The target is a bacterial restriction system protein containing an Mrr-like N-terminal domain.

Target sequence: MTDSPDWTWQDGWILMSLFLAHGESGAALHEIIAMADATNHAIPTPKELNSAFTKFTQRDLVEVIDERYVLAAEHLPGIKKAHDGRGGLFKSSDKGCKWLSKANLTLSNDRVIELSDTEVTAAYWQYRKESEQRKPR

Starting nanobody, numbered sequentially along its chain: QVQLQESGGGLVQAGGSLRLSCAASGYAGVRGPMGWYRQAPGKEREFVAAITPDGYTNYADSVKGRFTISRDNAKNTVYLQMNSLKPEDTAVYYCAASRKYGTGDLYWGQGTQVTVSS

Structure prediction before any mutation:
Amino acid sequence: MTDSPDWTWQDGWILMSLFLAHGESGAALHEIIAMADATNHAIPTPKELNSAFTKFTQRDLVEVIDERYVLAAEHLPGIKKAHDGRGGLFKSSDKGCKWLSKANLTLSNDRVIELSDTEVTAAYWQYRKESEQRKPR
Amino acid sequence: QVQLQESGGGLVQAGGSLRLSCAASGYAGVRGPMGWYRQAPGKEREFVAAITPDGYTNYADSVKGRFTISRDNAKNTVYLQMNSLKPEDTAVYYCAASRKYGTGDLYWGQGTQVTVSS
């Protein structure tokens, strides 16, 4: 059975949003949403988030630890190299999608990420609350 | 729809400074990355710097440490402070803004000439 899912532009967008938000202990959902909005003028839907995170988790690219999304350490250098490629922030999502297409990630489990509409909405409002507290940036 | 107007270009001696401005008007305003590309004669347009509405910045390696991008969200305006200018910085500088998902559909300004004399 082939291990190559259909990687979408939205998967690249969410990957790079996670990467850009990623601290020492990964990123919380609201931090990922903030970066997604900042780079592409949009909020990912629950469907888009669940599709991407399920594919990432099933291939050991992402692990969820204490409600934080953690990128696998062995992939961070490759993702950083993709990010540092031509086009800067304007091409972030395209570079993420291209990296996924070439990474040859192997399906290794059947875990599913199922964020509800309520969870995504709460994360959005947490992002908005934090953004207001950071003015006048 | 969105219109971008650059200003602040000109002629400057090597080692000097210039500050470019780009004011955006129209729908979508400053709701995504804004930034700068440049194009020297006979070369392809190249990325210079970008900034998100929340202030995350990204620079081409050739300008890191010399150029600073900043943004005034209330005025829908982005600025490029260019210090320690070199003759190889000579180019037309184009403002760019994200209009939707991906990089295929950018809004572009008309460009402003920056000329750095040796």
């Amino acid at each position: 059975m082939t291990d190559s899912p259909d990687w979408t532009w939205q998967d690249g967008w969410i990957l790079m949003s996670l990467f850009l938000a990623h601290g020492e202990s990964g990123a919380a959902l609201h931090e990922i949403i903030a970066m997604a909005d900042a780079t592409n003028h949009a909020i990912p839907t629950p469907k888009e988030l669940n599709s991407a995170f399920t594919k990432f988790t099933q291939r050991d690219l992402v692990e969820v630890i204490d409600e934080r999304y953690v990128l696998a350490a062995e992939h961070l250098p490759g993702i950083k190299k993709a990010h540092d490629g031509r086009g800067g922030l304007f091409k972030s999502s395209d570079k993420g999608c291209k990296w996924l297409s070439k990474a040859n990630l192997t399906l290794s489990n059947d875990r599913v990420i199922e964020l509800s509409d309520t969870e995504v909405t709460a994360a959005y409002w947490q992002y908005r609350k934090e953004s207001e507290q950071r003015k006048p940036r | 729809q969105v219109q971008l107007q650059e200003s602040g270009g000109g002629l400057v001696q090597a080692g000097g400074s210039l500050r470019l401005s780009c004011a955006a008007s129209g729908y979508a305003g400053v709701r995504g990355p804004m930034g700068w590309y440049r194009q020297a004669p006979g070369k392809e347009r190249e990325f210079v710097a970008a900034i998100t509405p929340d202030g995350y910045t990204n620079y081409a390696d050739s300008v890191k440490g010399r150029f600073t991008i900043s943004r005034d969200n209330a005025k829908n305006t982005v600025y490029l402070q260019m210090n320690s200018l070199k003759p190889e910085d000579t180019a037309v500088y184009y403002c760019a803004a994200s209009r939707k998902y991906g990089t295929g559909d950018l809004y572009w300004g008309q460009g402003t000439q920056v000329t750095v004399s040796s």

All structures and changes in binding described here are computed predictions, and none has been checked by experiment.

## Step 1: positions 50 and 101

What happens when the binder takes tyrosine in place of Ala50 and valine in place of Tyr101? In CDR2, Ala50 rests on the target's Leu89 and Phe90. In CDR3, Tyr101 lies against the target's Asn40 and Ala42.

Result: The variant ranks lower, with no reliable pose, so the starting sequence remains the working design. Tyrosine may crowd a space suited to alanine, or valine may cover too little surface.

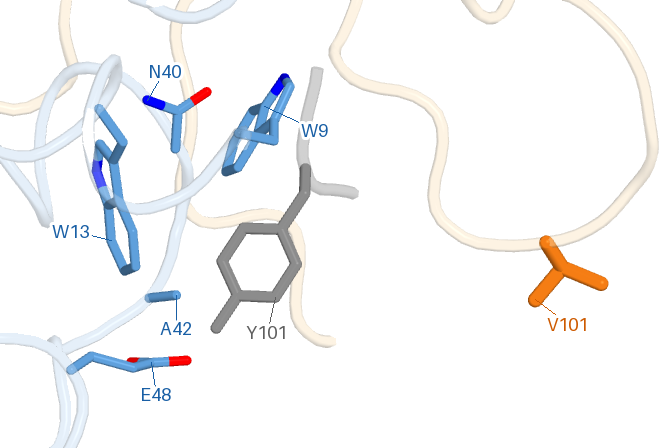
Valine in place of Tyr101, overlaid on the earlier pose near Asn40 and Ala42, with the old side chain gray, the new one orange and target residues blue. Only one of the repeated predictions is pictured each time, with dashes for its possible hydrogen bonds; the text goes by what most predictions agree on, which may be fewer bonds.

## Step 2: positions 53 and 104

Can tyrosine in place of Pro53 and aspartate in place of Gly104 help? Pro53 grazes the target's Ala38, and Gly104 has no lasting contact.

Result: This pair ranks higher and becomes the working design. Asp104 hydrogen-bonds to the target's Trp9, Lys91 and Asp94, despite sharing the last one's charge, and Tyr101 gains bonds to the target's Gln10 and Glu48. Tyr53 finds no steady partner, so CDR3 probably supplies the gain.

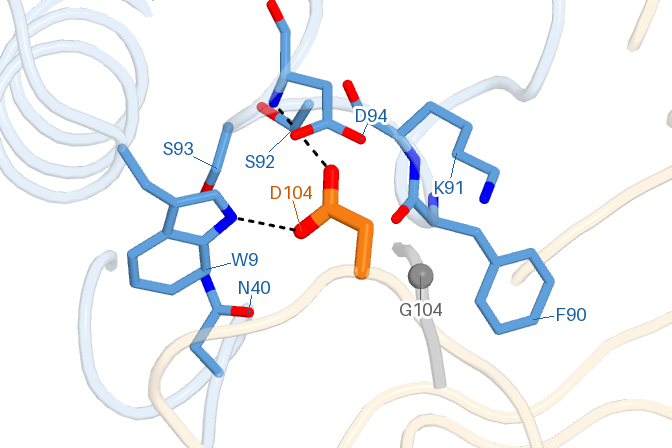
Aspartate in place of Gly104 near Trp9, Lys91 and Asp94, with the old binder overlaid on the new pose.

## Step 3: position 33

What about leucine in place of Pro33, a CDR1 residue lying against the target's Thr39 and Phe90?

Result: Leucine ranks higher and is carried forward. It packs against the target's Leu89 and Phe90, probably filling this hydrophobic patch better. The binder's Arg31 gains hydrogen bonds to the target's Tyr127 and Ser131, while Asp104 loses those to Trp9 and Lys91.

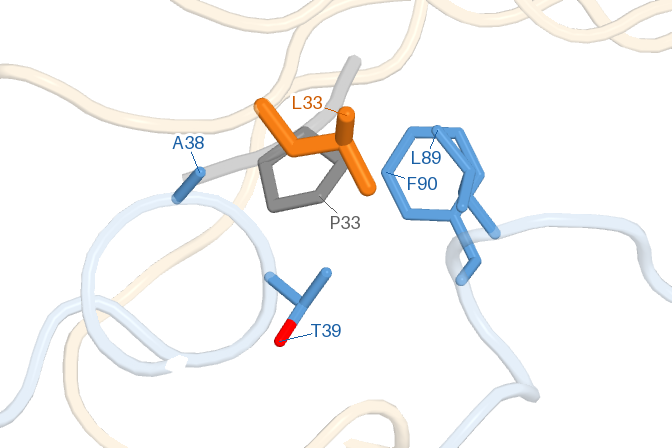
Leucine in place of Pro33, beside Thr39, Leu89 and Phe90.

## Step 4: positions 98, 102 and 103

How does CDR3 respond to lysine in place of Ser98, tyrosine in place of Gly102 and serine in place of Thr103? Ser98 brushes the target's Phe90, Gly102 brushes Trp9 and Asn40, and Thr103 hydrogen-bonds to Asp94 and the Phe90 backbone.

Result: The ranking is about level, and the working design stays. Tyr102 meets the target's Trp9 and Trp13, but Ser103 loses the threonine's bonds and Lys98 makes only glancing contacts. Gains and losses may cancel.

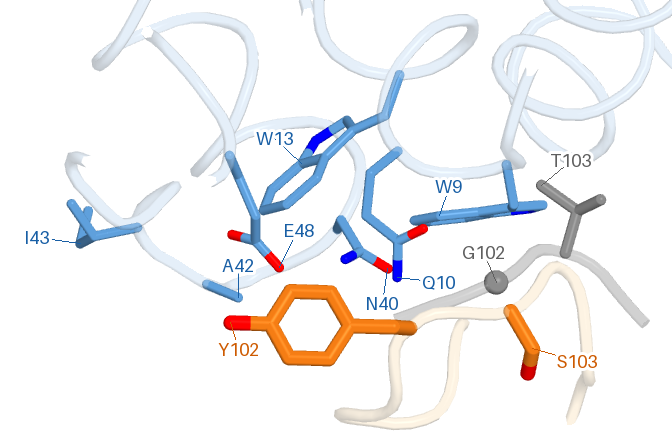
Tyrosine in place of Gly102 and serine in place of Thr103 near Trp9, Trp13 and Asn40, with the old binder overlaid on the new pose.

## Step 5: positions 34 and 100

What follows from lysine in place of Met34 and arginine in place of Lys100? Met34 only skims the target's Phe90, while Lys100 leans on His41.

Result: The design ranks far lower and is dropped. Arg100 has no steady contact, and Lys34 still only skims the target. Position 34 usually points into a nanobody's core, where a charge could disturb the fold.

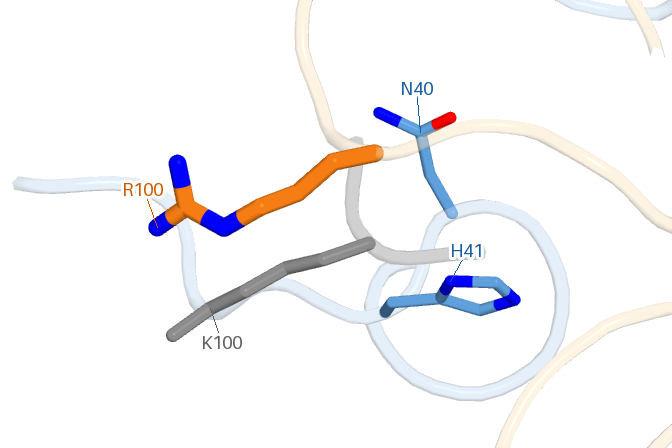
Arginine in place of Lys100, near Asn40 and His41.

## Step 6: positions 33 and 102

Is there room for arginine in place of Leu33 and glutamate in place of Gly102? Leu33 sits on the target's Leu89 and Phe90, and Gly102 grazes Trp9 and Asn40.

Result: Lacking a dependable pose, this variant ranks far lower. Burying arginine against a hydrophobic patch is a plausible cost, though the glutamate may contribute.

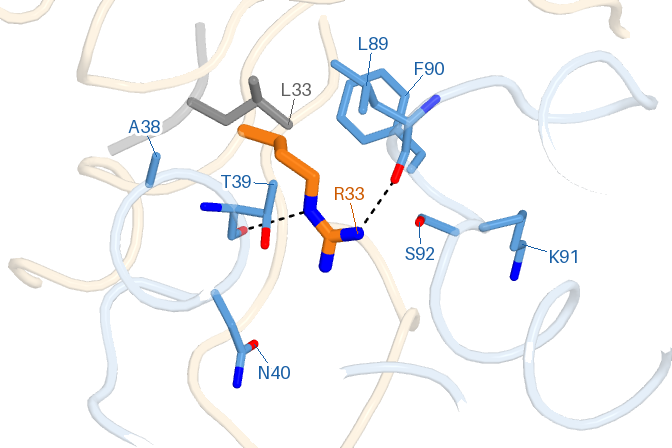
Arginine in place of Leu33, near Leu89 and Phe90.

## Step 7: positions 31, 58 and 99

What do leucine in place of Arg31, phenylalanine in place of Asn58 and threonine in place of Arg99 bring? Arg31 bonds to the target's Tyr127 and Ser131 and forms a salt bridge with Glu132. Asn58 packs against the target's Leu89 and hydrogen-bonds to its backbone, while Arg99 brushes Asn40 and His41.

Result: The trio ranks far lower, and its placement is uncertain. Neither leucine nor phenylalanine can supply the old side-chain hydrogen bonds, which may explain the fall.

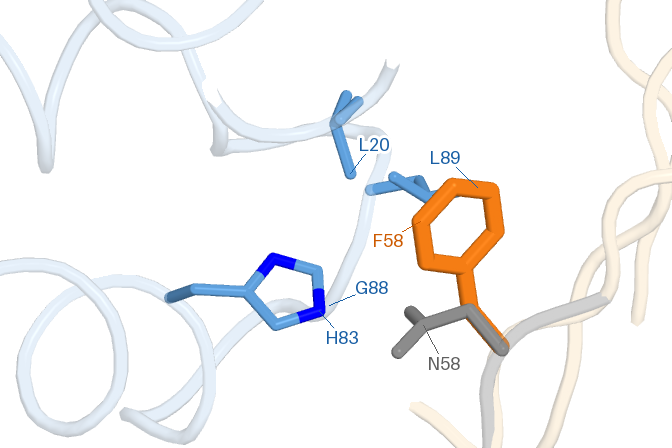
Phenylalanine in place of Asn58, overlaid on the earlier pose near His83 and Leu89.

## Step 8: position 58

Can the binder use threonine in place of Asn58, which bonds to the target's Leu89 backbone?

Result: This substitution alone ranks far lower. Thr58 still touches Leu89, but the hydrogen bond is gone, suggesting that the shorter side chain cannot reach an important anchor.

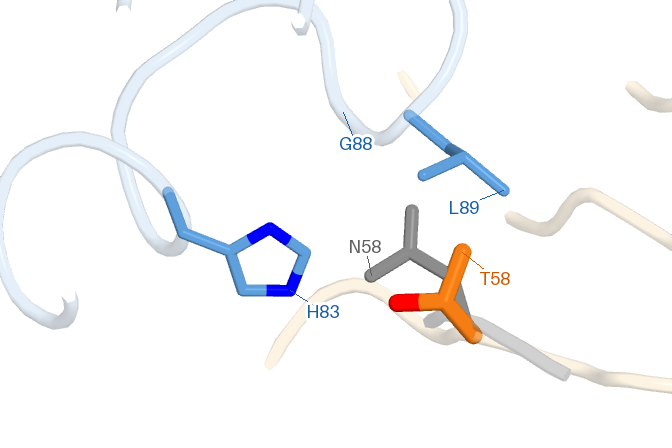
Threonine in place of Asn58, beside Gly88 and Leu89.

## Step 9: positions 31, 33 and 56

What of glutamine in place of Arg31, phenylalanine in place of Leu33 and glutamine in place of Tyr56? Arg31 pairs with the target's Glu132, Leu33 covers Leu89 and Phe90, and Tyr56 rests on Leu20, Met35 and Leu89.

Result: The variant ranks far lower, and no trustworthy pose emerges. Lost charge, crowding at 33 or reduced hydrophobic cover at 56 could each be responsible.

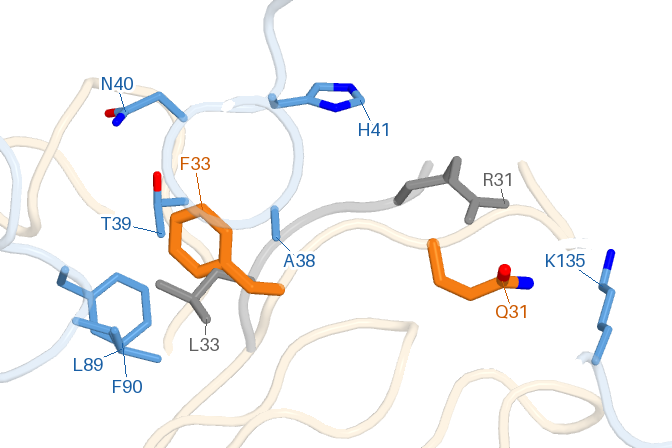
Glutamine in place of Arg31 and phenylalanine in place of Leu33, overlaid on the earlier pose near His41, Leu89 and Phe90.

## Step 10: positions 33 and 58

How do valine in place of Leu33 and glutamate in place of Asn58 fare? Both old residues touch the target's Leu89, and Leu33 also meets Phe90.

Result: Together they rank far lower. Val33 keeps those contacts and adds the target's Thr39, while Glu58 bonds to His83 and the Leu89 backbone. That backbone bond is evidently not enough. Glu58 may be repelled by the target's nearby Asp84, and the binder's Arg31 also loses its bonds to Tyr127 and Ser131.

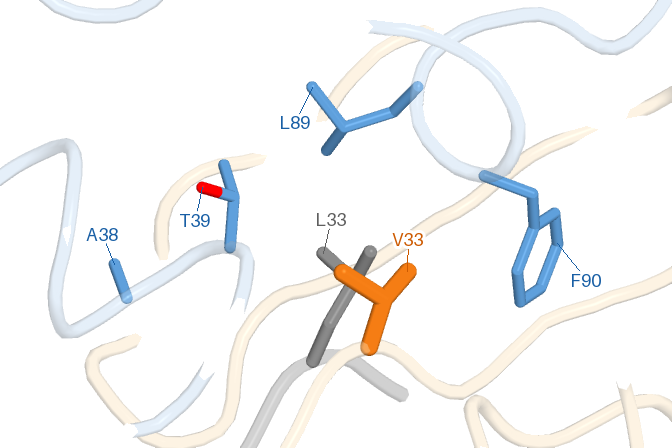
Valine in place of Leu33, beside Thr39, Leu89 and Phe90.

## Step 11: positions 53, 56 and 106

What changes with isoleucine in place of Tyr53, phenylalanine in place of Tyr56 and glycine in place of Leu106? Tyr53 skims the target's Ser131 and Lys135, Tyr56 lies on Leu20, Met35 and Leu89, and Leu106 presses against Phe90.

Result: This set ranks far lower, without a convincing pose. Glycine removes a side chain from around the target's Phe90, a likely but unisolated cause.

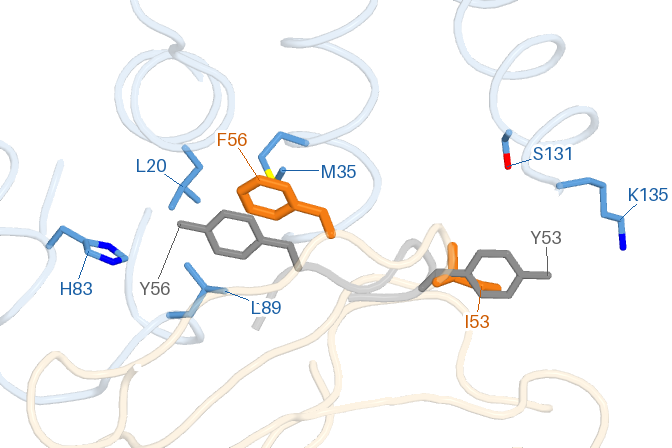
Phenylalanine in place of Tyr56 and isoleucine in place of Tyr53, near Met35, Leu89, Ser131 and Lys135.

## Step 12: positions 31, 34 and 35

Will CDR1 accept lysine in place of Arg31, tryptophan in place of Met34 and leucine in place of Gly35? Arg31 bonds to the target's Tyr127, Ser131 and Glu132, while the other two graze Phe90.

Result: The design ranks far lower and cannot be placed reliably. Lysine preserves the charge, so suspicion leans toward the added bulk at 34 and 35.

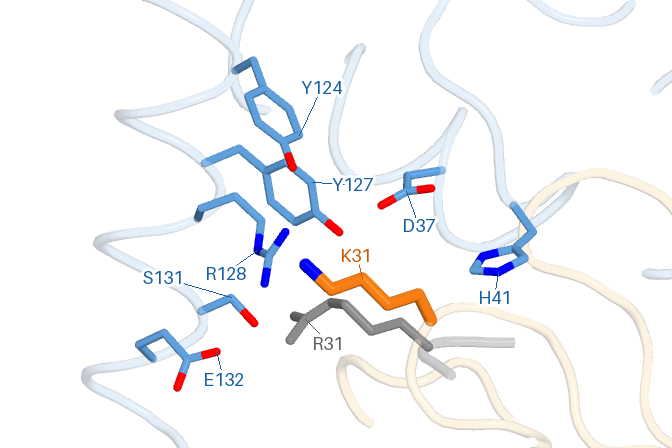
Lysine in place of Arg31, overlaid on the earlier pose near Tyr127, Ser131 and Glu132.

## Step 13: positions 52, 58 and 100

Where do leucine in place of Thr52, tyrosine in place of Asn58 and histidine in place of Lys100 lead? The old residues touch the target's Ala38, Leu89 and His41, respectively.

Result: They rank far lower, leaving the pose unresolved. Losing Asn58 is a reasonable suspect given step 8, although the other substitutions may matter too.

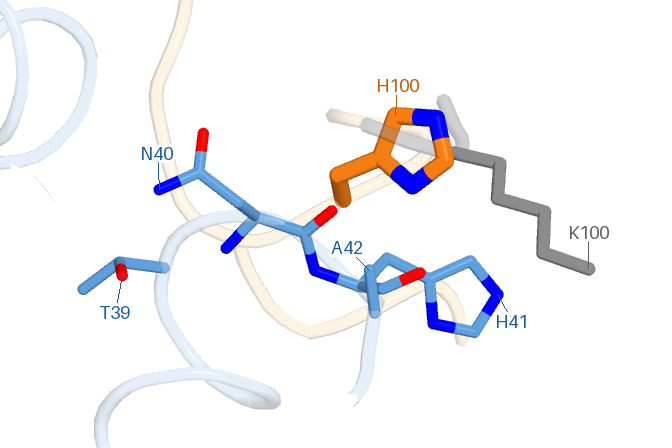
Histidine in place of Lys100, overlaid on the earlier pose near Asn40 and His41.

## Step 14: positions 33 and 106

Do tyrosine in place of Leu33 and methionine in place of Leu106 suit the site? Both leucines pack against the target's Phe90, and Leu33 also reaches Leu89.

Result: The pair ranks far lower, with no credible pose. As in step 9, an aromatic ring at 33 may be too large, though it is never tested alone.

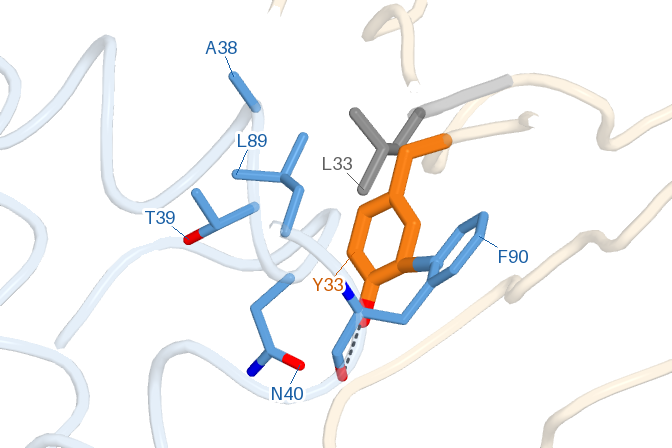
Tyrosine in place of Leu33, near Thr39, Leu89 and Phe90.

## Step 15: positions 32 and 98

What comes of alanine in place of Gly32 and lysine in place of Ser98? Gly32 lightly touches the target's His41, and Ser98 lightly touches Phe90.

Result: The variant ranks higher and is the new working design. Lys98 hydrogen-bonds to the target's Asn40 and the Phe90 backbone, and Asp104 regains its bond to Trp9. Ala32 has no steady contact but may stiffen its loop. The same lysine made no such bonds in step 4, so its value probably depends on its neighbors.

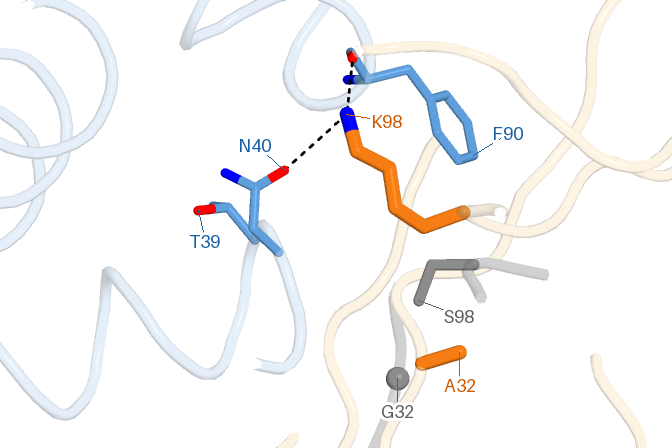
Lysine in place of Ser98 and alanine in place of Gly32, with Thr39, Asn40 and Phe90.

## Step 16: positions 56, 101 and 102

What results from leucine in place of Tyr56, glycine in place of Tyr101 and tyrosine in place of Gly102? Tyr56 rests on the target's Met35 and Leu89. Tyr101 packs against the target's Trp9, Trp13 and Ala42 and bonds to Gln10 and Glu48, while Gly102 skims Trp9.

Result: This combination ranks higher, and all three substitutions are kept. Tyr102 now lies against the target's Trp9 and Gln10 and bonds to Glu48, while Gly101 and Leu56 make only light contact. Glycine may let the loop present the relocated ring better, though the contacts alone do not explain the gain.

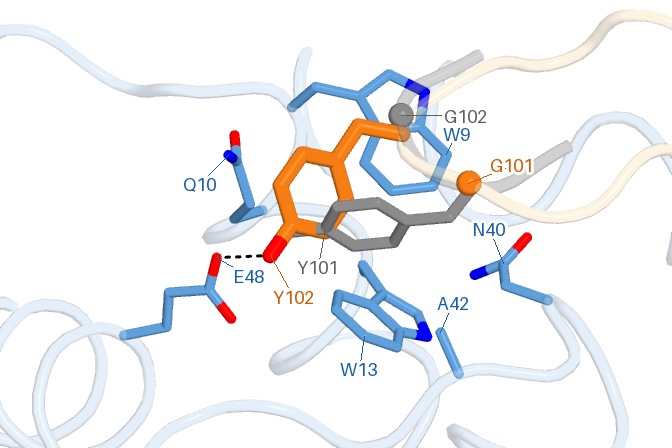
Glycine in place of Tyr101 and tyrosine in place of Gly102, beside Trp9, Gln10 and Glu48.

## Step 17: positions 29 and 100

How about aspartate in place of Gly29 and arginine in place of Lys100? Gly29 has no lasting contact, and Lys100 now only brushes the target's Asn40 and His41.

Result: The ranking is essentially unchanged, so neither is kept. Both new residues touch the target's His41, and Arg100 bonds to its backbone, yet these contacts seem to add little. Arginine's acceptability here points to Lys34 as the likelier problem in step 5.

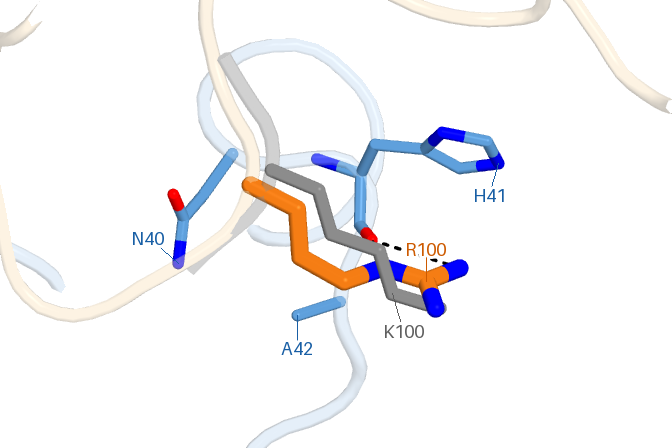
Arginine in place of Lys100, beside Asn40, His41 and Ala42.

## What the target favors

The best design comes from step 16. It ranks far higher than the start, has a confidently predicted interface, and carries Ala32, Leu33, Tyr53, Leu56, Lys98, Gly101, Tyr102 and Asp104.

Final sequence: QVQLQESGGGLVQAGGSLRLSCAASGYAGVRALMGWYRQAPGKEREFVAAITYDGLTNYADSVKGRFTISRDNAKNTVYLQMNSLKPEDTAVYYCAAKRKGYTDDLYWGQGTQVTVSS

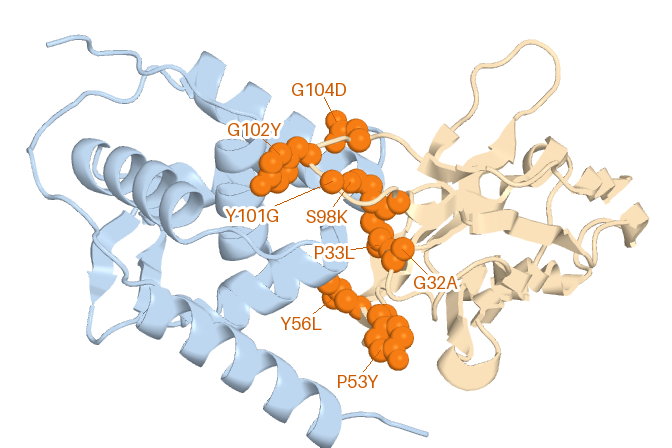
The final complex, with the target pale blue, the binder pale orange and side chains that differ from the start as orange spheres.

The predictions favor a close hydrophobic fit around the target's Phe90, supplied by the binder's Leu33, Tyr37, Phe47, Ala50, Ala96 and Leu106. Single substitutions give the clearest support to leucine at 33 and to asparagine at 58, which bonds to the target's Leu89 backbone.

In CDR3, they favor a long hydrogen-bond donor at 98 for the target's Asn40, a tyrosine at 102 (following a glycine) for Trp9 and Glu48, and aspartate at 104 beside Trp9 and Lys91. Arg31, against the target's His41, also appears worth keeping.

The changes to avoid are replacing Asn58, putting charged or aromatic residues at 33, adding charge or bulk at 34, enlarging 35 or 50, and removing the side chain at 106. Most of these warnings come from combined substitutions, so the blame for any one remains an inference.